User: The target is a DUF1330 domain-containing protein from Actinomycetes.

Target sequence: MQVSRANVVAMAMSLCCLLWARPGQEEALIAYEDRVLALVAEHGGRVLQRARTDGSGDQPLEIQLLTFDSQEALDGYLGDPRRLALADERDRVVARTELMNVTLD

Starting minibinder: SIGEKQLKELLKALKKLRREVKSPELKKALARIIKMLEDFPDYYAKIMEVIGDFVAEEMKKVKTEEDAADFLEALKAALREELLKLK

This is the structural model for those sequences.
């Protein structure tokens, strides 16, 4: 088995993210996500769609489809100090997150 | 804290690897992760309390430049898992 170094190609990655707000923190979650998602484009990513529910029942408040040019691009976004500096705000507003690798047609 | 000590040991080892490896691409990748860790050390010290023993064990396996590349990928994957908890 041979691994060709010439075949190391950045692979696009698509993610679906579901977000639940803590009770009473719905607007704050949206504002927090506005701030961190603004960083996505700086890392070779795109916010393809943000969908918002009425948050009723067990529904997430927000559904996001994101794409990044590569794993390295995603890693850069995840580790951006500006995003990490907002970790305390995230903890105050986000109750739960679900994240999935997806294929977009 | 133990996480702070583990982070300092990791940074020392990464800087040594950056000096020793010959690949320009690997030097750049090591520089990027060193900068990332140094830009927010309090946060990464907390992460080291979770992954530090794993990282130390993987570091012991590094004998060659190819091992250093494998170590960097293992480190990045472990860090990614923890960083995803903040998404």
């Amino acid at each position: 088995m041979q691994v060709s170094r010439a075949n190391v190609v950045a692979m696009a990655m698509s993610l679906c993210c579901l977000l639940w707000a803590r009770p009473g923190q719905e607007e704050a979650l949206i504002a927090y996500e506005d701030r961190v998602l603004a960083l996505v484009a700086e890392h070779g990513g795109r916010v393809l769609q943000r969908a918002r529910t009425d948050g009723s029942g067990d529904q997430p408040l927000e559904i996001q489809l994101l794409t990044f040019d590569s794993q390295e691009a995603l890693d850069g976004y995840l580790g951006d100090p500006r995003r990490l500096a907002l970790a305390d705000e995230r903890d105050r507003v986000v109750a739960r997150t679900e994240l999935m690798n997806v294929t977009l047609d | 804290s133990i996480g702070e000590k583990q982070l300092k040991e990791l940074l020392k080892a990464l800087k040594k690897l950056r000096r020793e490896v010959k690949s320009p691409e690997l030097k750049k990748a090591l520089a990027r992760i060193i900068k990332m860790l140094e830009d927010f050390p309090d946060y990464y010290a907390k992460i080291m309390e979770v992954i530090g023993d794993f990282v130390a064990e993987e570091m012991k396996k590094v004998k060659t430049e190819e091992d250093a590349a494998d170590f960097l990928e293992a480190l990045k994957a472990a860090l990614r898992e923890e960083l995803l908890k903040l998404k």

Reply: Every structure and binding effect here is computed rather than measured.

User: What does R80→M do in the binder's fourth helix?

Reply: R80 lies against target Q71 and forms a salt bridge with D75. The replacement brings a predicted gain, making this the working design. Methionine still touches D75, and the binder shifts: its F40 reaches target P81 and its Y43 reaches A87, while its L83 loses several contacts. The benefit may come from this repositioning more than from methionine itself.

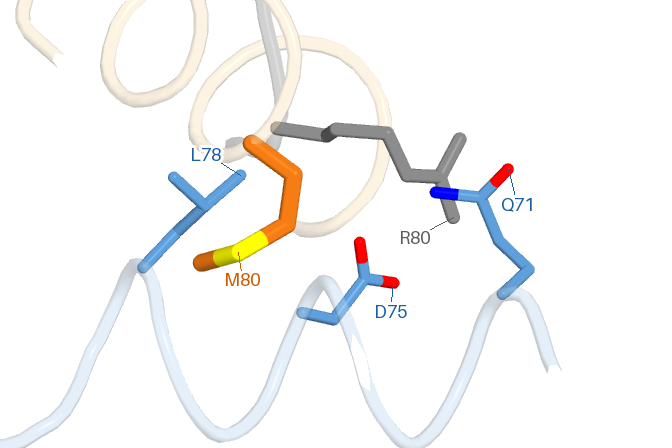
R80→M is shown with the old side chain in gray, the new one in orange, and target Q71, D75 and L78 in blue. Only one of the repeated predictions is pictured each time, with dashes for its possible hydrogen bonds; the discussion ignores those that don't recur across predictions.

User: Binder F40 sits in a loop against target P81, L84 and A85. What about F40→I?

Reply: The predicted loss is large, so F40 stays. No reliable binding arrangement emerges; perhaps isoleucine, which branches close to the backbone, fits this loop poorly.

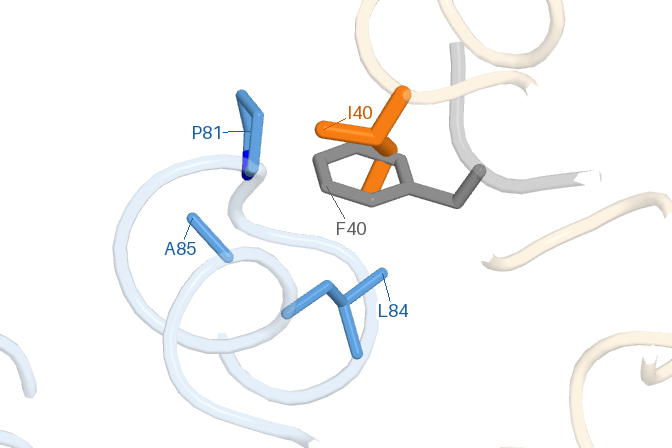
F40→I appears beside target P81, L84 and A85.

User: And L84→E, where the binder's fourth helix meets target L74, L78 and L99?

Reply: That gives a large predicted loss, and leucine is kept. The binder cannot be placed with confidence, probably because burying a negative charge among leucines is costly.

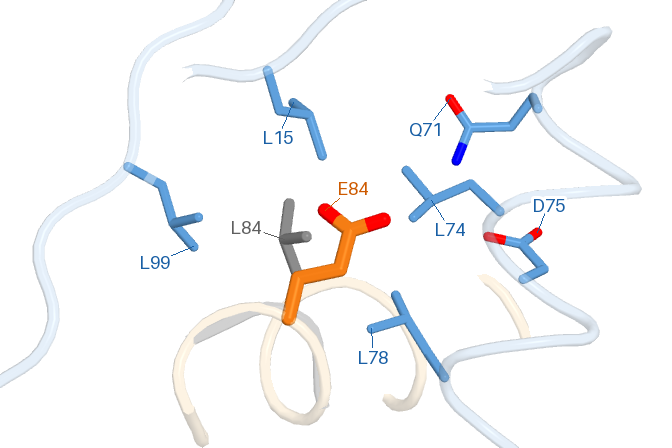
L84→E is laid onto the earlier pose, with target L15, Q71, L74, D75, L78 and L99.

User: Next door, binder L83 touches target L78. How does L83→F fare?

Reply: It is dropped after a large predicted loss. The modelled complex is too uncertain to read, though a rigid ring may be too bulky here.

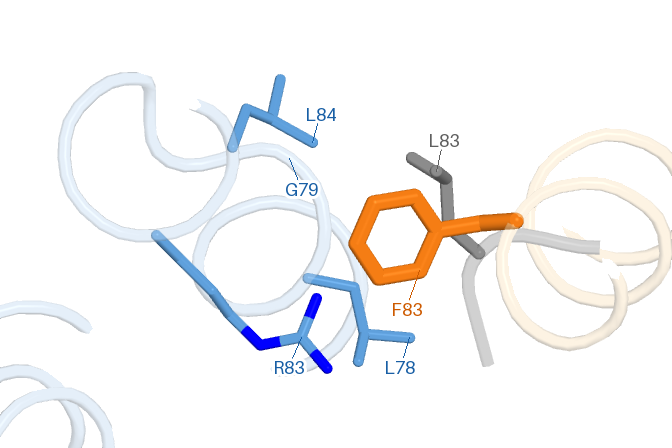
L83→F is shown with target L78, G79, R83 and L84.

User: What about M80→R/L84→Y? Binder M80 touches target D75, and binder L84 meets the leucine patch.

Reply: Together they produce a large predicted loss, leaving the working design unchanged. There is no dependable pose. Tyrosine may crowd the patch, but this design cannot separate the replacements.

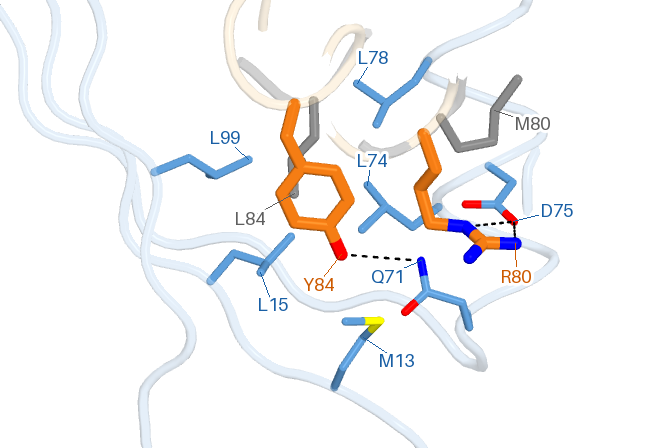
M80→R/L84→Y appears with target M13, L15, Q71, L74, D75, L78 and L99.

User: What if the binder's contact with target L78 is changed by L83→M?

Reply: A predicted gain follows, and M83 joins the working design. It keeps the L78 contact, while binder Y43 adds a hydrogen bond to target R83. A flexible nonpolar chain plausibly settles here more easily than leucine or phenylalanine.

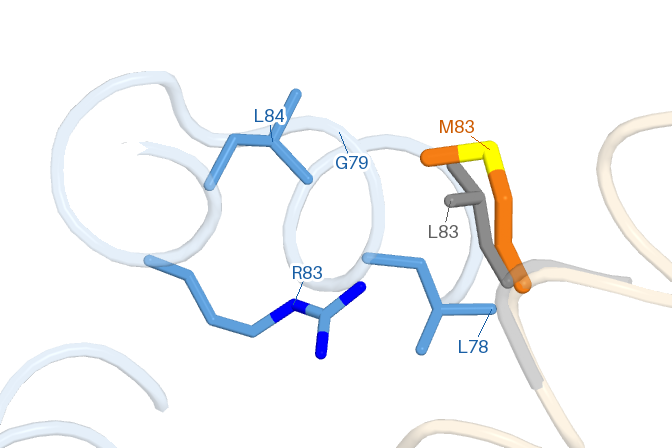
L83→M is drawn among target L78, G79, R83 and L84.

User: Binder M80 rests against target D75. What does M80→R do alone?

Reply: It yields a predicted gain and is carried forward. Arginine restores the D75 salt bridge and both touches and hydrogen-bonds to target Q71. Since the opposite replacement is favored in the starting binder, the preference seems to depend on the surroundings, which now include M83.

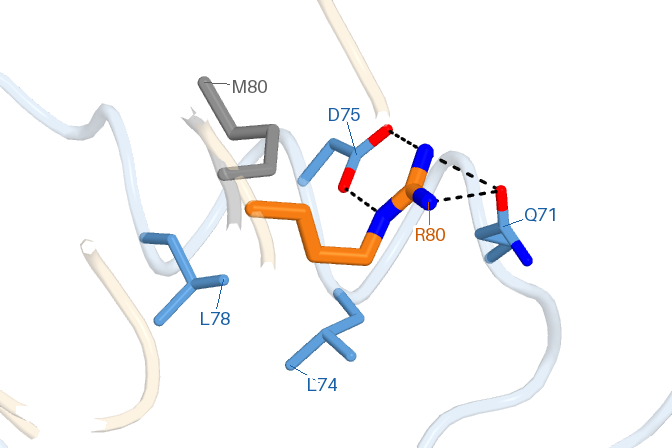
M80→R is shown near target Q71, L74, D75 and L78.

User: How about K87→M at the binder's tail?

Reply: K87 touches target C17, L66 and L99, forms a salt bridge with E33, and hydrogen-bonds to Q64, with a backbone bond to R90. Predicted binding is about level after the replacement, so lysine stays. Methionine lies against target L78 and L99, with backbone hydrogen bonds to R90 and T97. The new contacts may offset the lost ones.

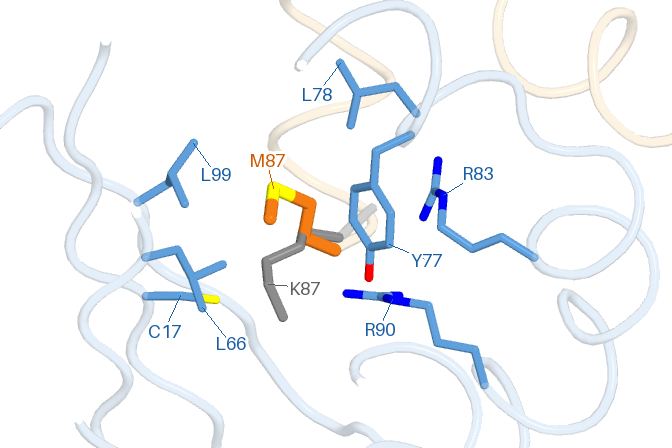
K87→M appears with target C17, L66, Y77, L78, R83, R90 and L99.

User: And Y44→F/L86→K? Y44, in the binder's third helix, touches target L84, while L86 in its tail makes backbone hydrogen bonds to target R83 and R90.

Reply: The pair earns a predicted gain, and both enter the working design. Those contacts persist, and binder M36 now reaches target L84. Phenylalanine may suit that nonpolar neighbor, and lysine an exposed position, but neither can be credited alone.

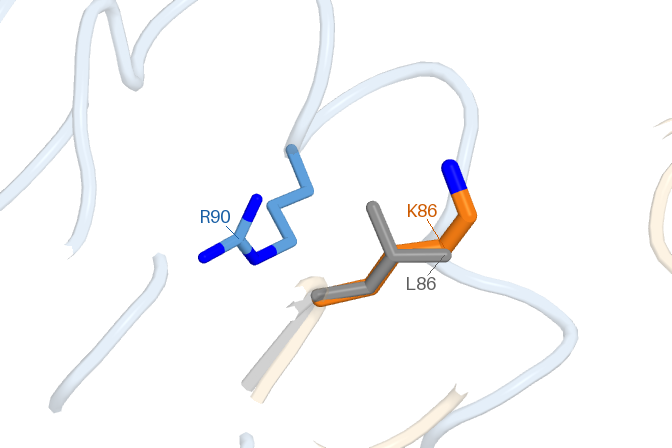
L86→K is shown beside target R90.

User: What comes of F40→Y/K85→R? Binder F40 covers target P81, L84 and A85, while K85, in the fourth helix, only grazes target R90 and T97.

Reply: The result is a predicted loss, so neither is kept. Tyrosine retains the ring's contacts and adds a hydrogen bond to the P81 backbone, and arginine stays peripheral. The contacts do not explain the loss.

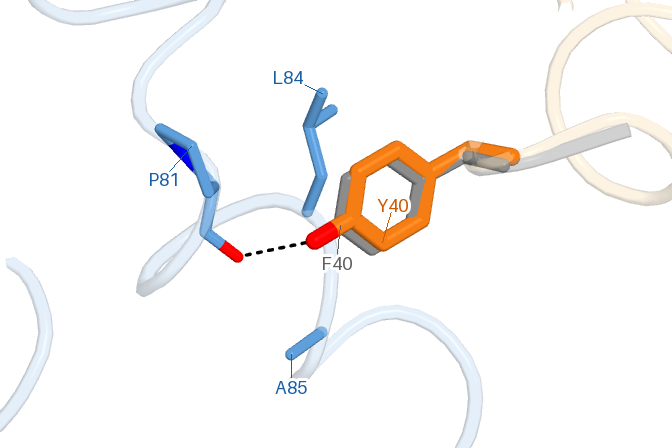
F40→Y is drawn with target P81, L84 and A85.

User: Binder F44 leans on target L84. What happens with F44→W?

Reply: Phenylalanine stays, because tryptophan causes a large predicted loss. The new ring still touches target L84, but binder M36 no longer does. Its extra bulk may disturb the neighboring packing.

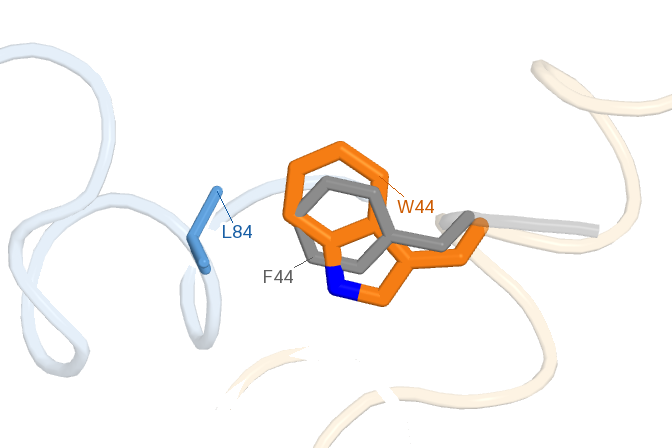
F44→W appears next to target L84.

User: And R80→L, replacing the binder arginine that bonds with target Q71 and D75?

Reply: Predicted binding hardly moves, and R80 remains. Leucine rests against target D75 and L78, so nonpolar contact seems to compensate for the missing polar bonds.

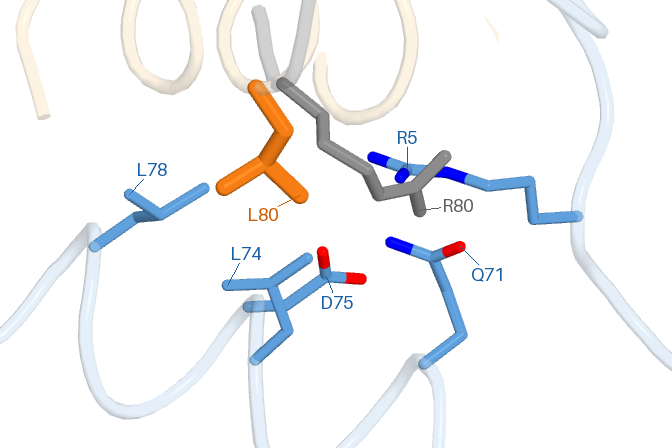
R80→L is shown with target R5, Q71, L74, D75 and L78.

User: What does L84→Y do by itself, where the binder meets target L74, L78 and L99?

Reply: It leads to a predicted loss and is set aside. Tyrosine keeps L74 and L99 but trades L78 for target L15, and binder R80 loses its hydrogen bond to Q71. The longer, more polar side chain probably fits this patch less well.

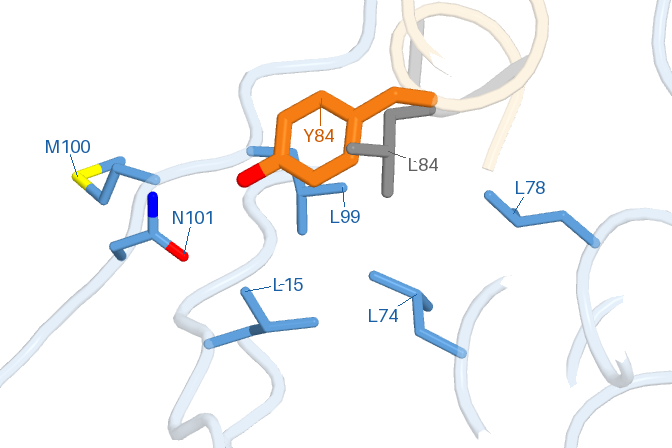
L84→Y is drawn among target L15, L74, L78, L99, M100 and N101.

User: How about R80→K/L84→A, changing the binder's contacts with target Q71 and D75 and with that same patch?

Reply: A large predicted loss leaves the working design as it is. No trustworthy pose results. Because binder position 80 accepts other side chains, the missing leucine bulk is the likelier cause, though it is not isolated here.

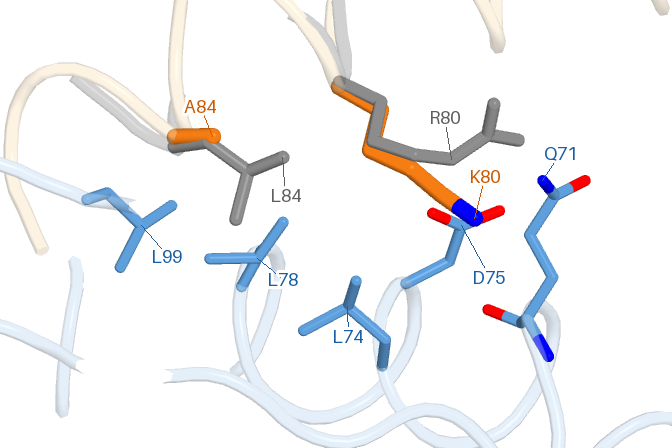
R80→K/L84→A is laid onto the earlier pose, with target Q71, L74, D75, L78 and L99.

User: And R80→W/K86→Q? Binder R80 bonds with target Q71 and D75, and K86 has backbone bonds to target R83 and R90.

Reply: The prediction is essentially unchanged, and neither is adopted. Tryptophan touches target D75 and L78 and hydrogen-bonds to the D75 backbone. Glutamine keeps the backbone bonds and adds a hydrogen bond to R90, while binder K87 loses its own. These exchanges may cancel out.

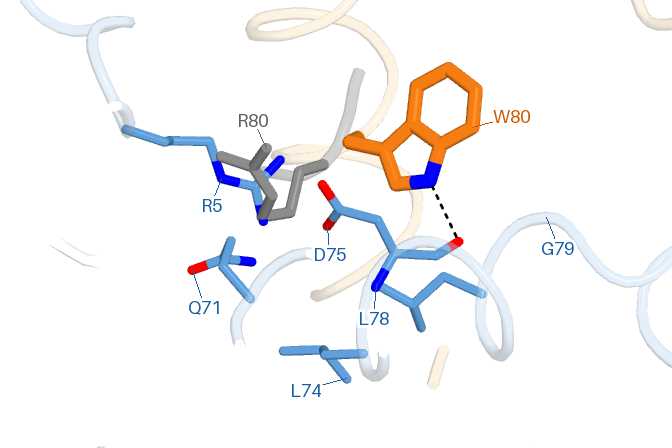
R80→W appears with target R5, Q71, L74, D75, L78 and G79.

User: What about F40→M/K87→D? Binder F40 meets target P81, L84 and A85, while K87 touches target C17 and L66 and bonds with E33, Q64 and R90.

Reply: This design suffers a large predicted loss and is dropped. The binder shifts, methionine keeps P81 and L84, and aspartate merely brushes target A95 and R96. A negative side chain may be unwelcome near E33 and the nonpolar surface, although methionine could share the blame.

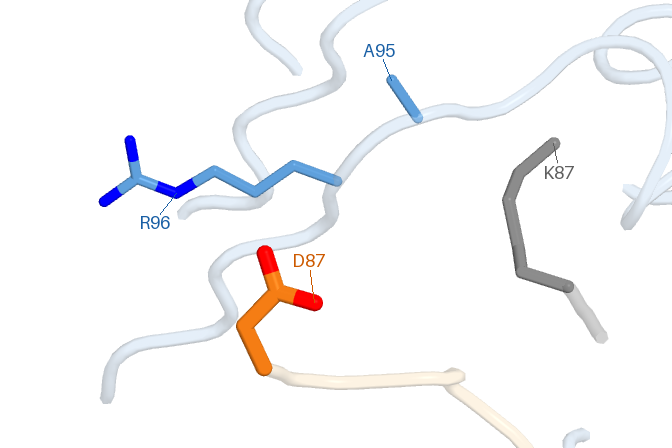
K87→D is shown near target A95 and R96, with the old binder laid onto the new pose.

User: Starting from those same residues and contacts, what does F40→S/K87→I do?

Reply: It delivers a predicted gain and becomes the working design. Serine touches only target L84, while isoleucine lies against target L78 and L99 and keeps the backbone bond to R90. The binder moves, bringing its D39 against target P81, and its K46 and K86 into salt bridges with target D88 and D91, respectively. This new seating may make the ring at position 40 dispensable, but the replacements' separate effects are unknown.

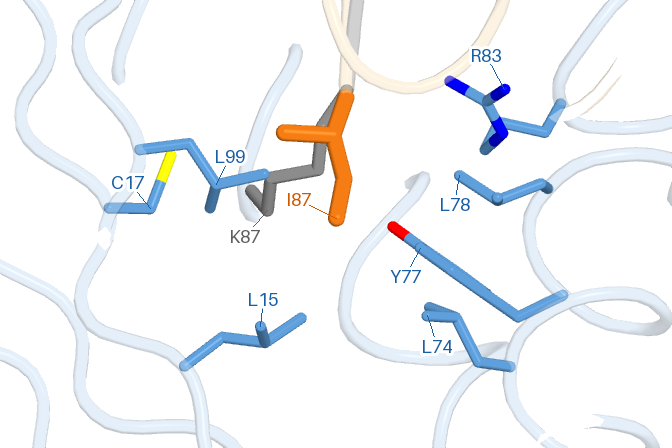
K87→I is drawn with target L15, C17, L74, Y77, L78, R83 and L99.

User: Y43, in the binder's third helix, touches target L84 and A87. How does Y43→Q fare?

Reply: There is no clear predicted change, so tyrosine stays. Glutamine keeps those contacts, suggesting the ring is not essential. Binder M83 gains contact with target G79, while binder K46 loses its salt bridge.

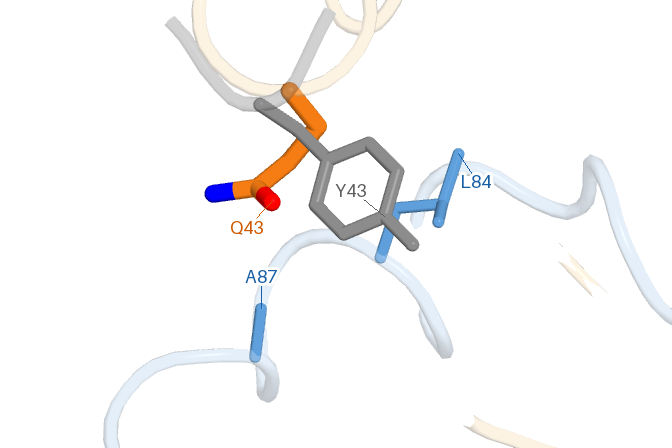
Y43→Q appears beside target L84 and A87.

User: Which design is best overall?

Reply: The one carrying F40→S/Y44→F/L83→M/L86→K/K87→I, which shows a large predicted gain over the start and a confidently modelled interface.

Its sequence is: SIGEKQLKELLKALKKLRREVKSPELKKALARIIKMLEDSPDYFAKIMEVIGDFVAEEMKKVKTEEDAADFLEALKAALREEMLKKI

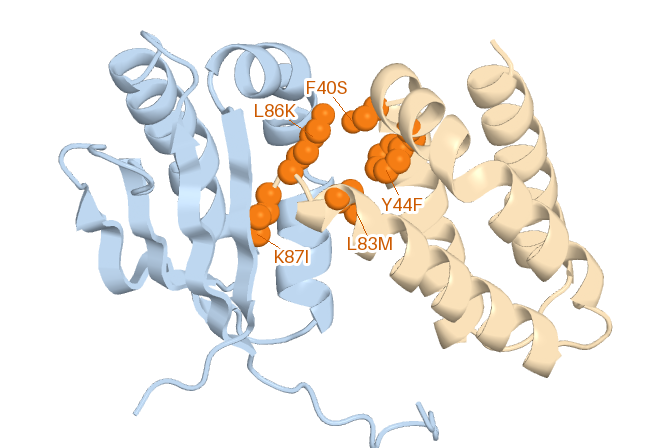
The whole complex shows the target in pale blue and the binder in pale orange, with side chains that differ from the start as orange spheres.

User: What does this target want from a binder?

Reply: The predictions favor nonpolar, nonaromatic side chains against target L78 and L99: methionine at binder position 83, leucine at 84 and, alongside serine at 40, isoleucine at 87. Target L84 offers another nonpolar contact, met by binder S40, Y43 and F44, with glutamine also tolerated at 43.

Around these patches, the favored design makes backbone hydrogen bonds from its tail to target R83 and R90, and sets binder R80, K46 and K86 against target D75, D88 and D91. Position 80 is fairly permissive, with leucine doing about as well as arginine.

The predictions disfavor glutamate or tyrosine at binder position 84, phenylalanine at 83, tryptophan at 44 and isoleucine at 40. Alanine at 84 and aspartate at 87 also look risky, though each appears only together with another replacement.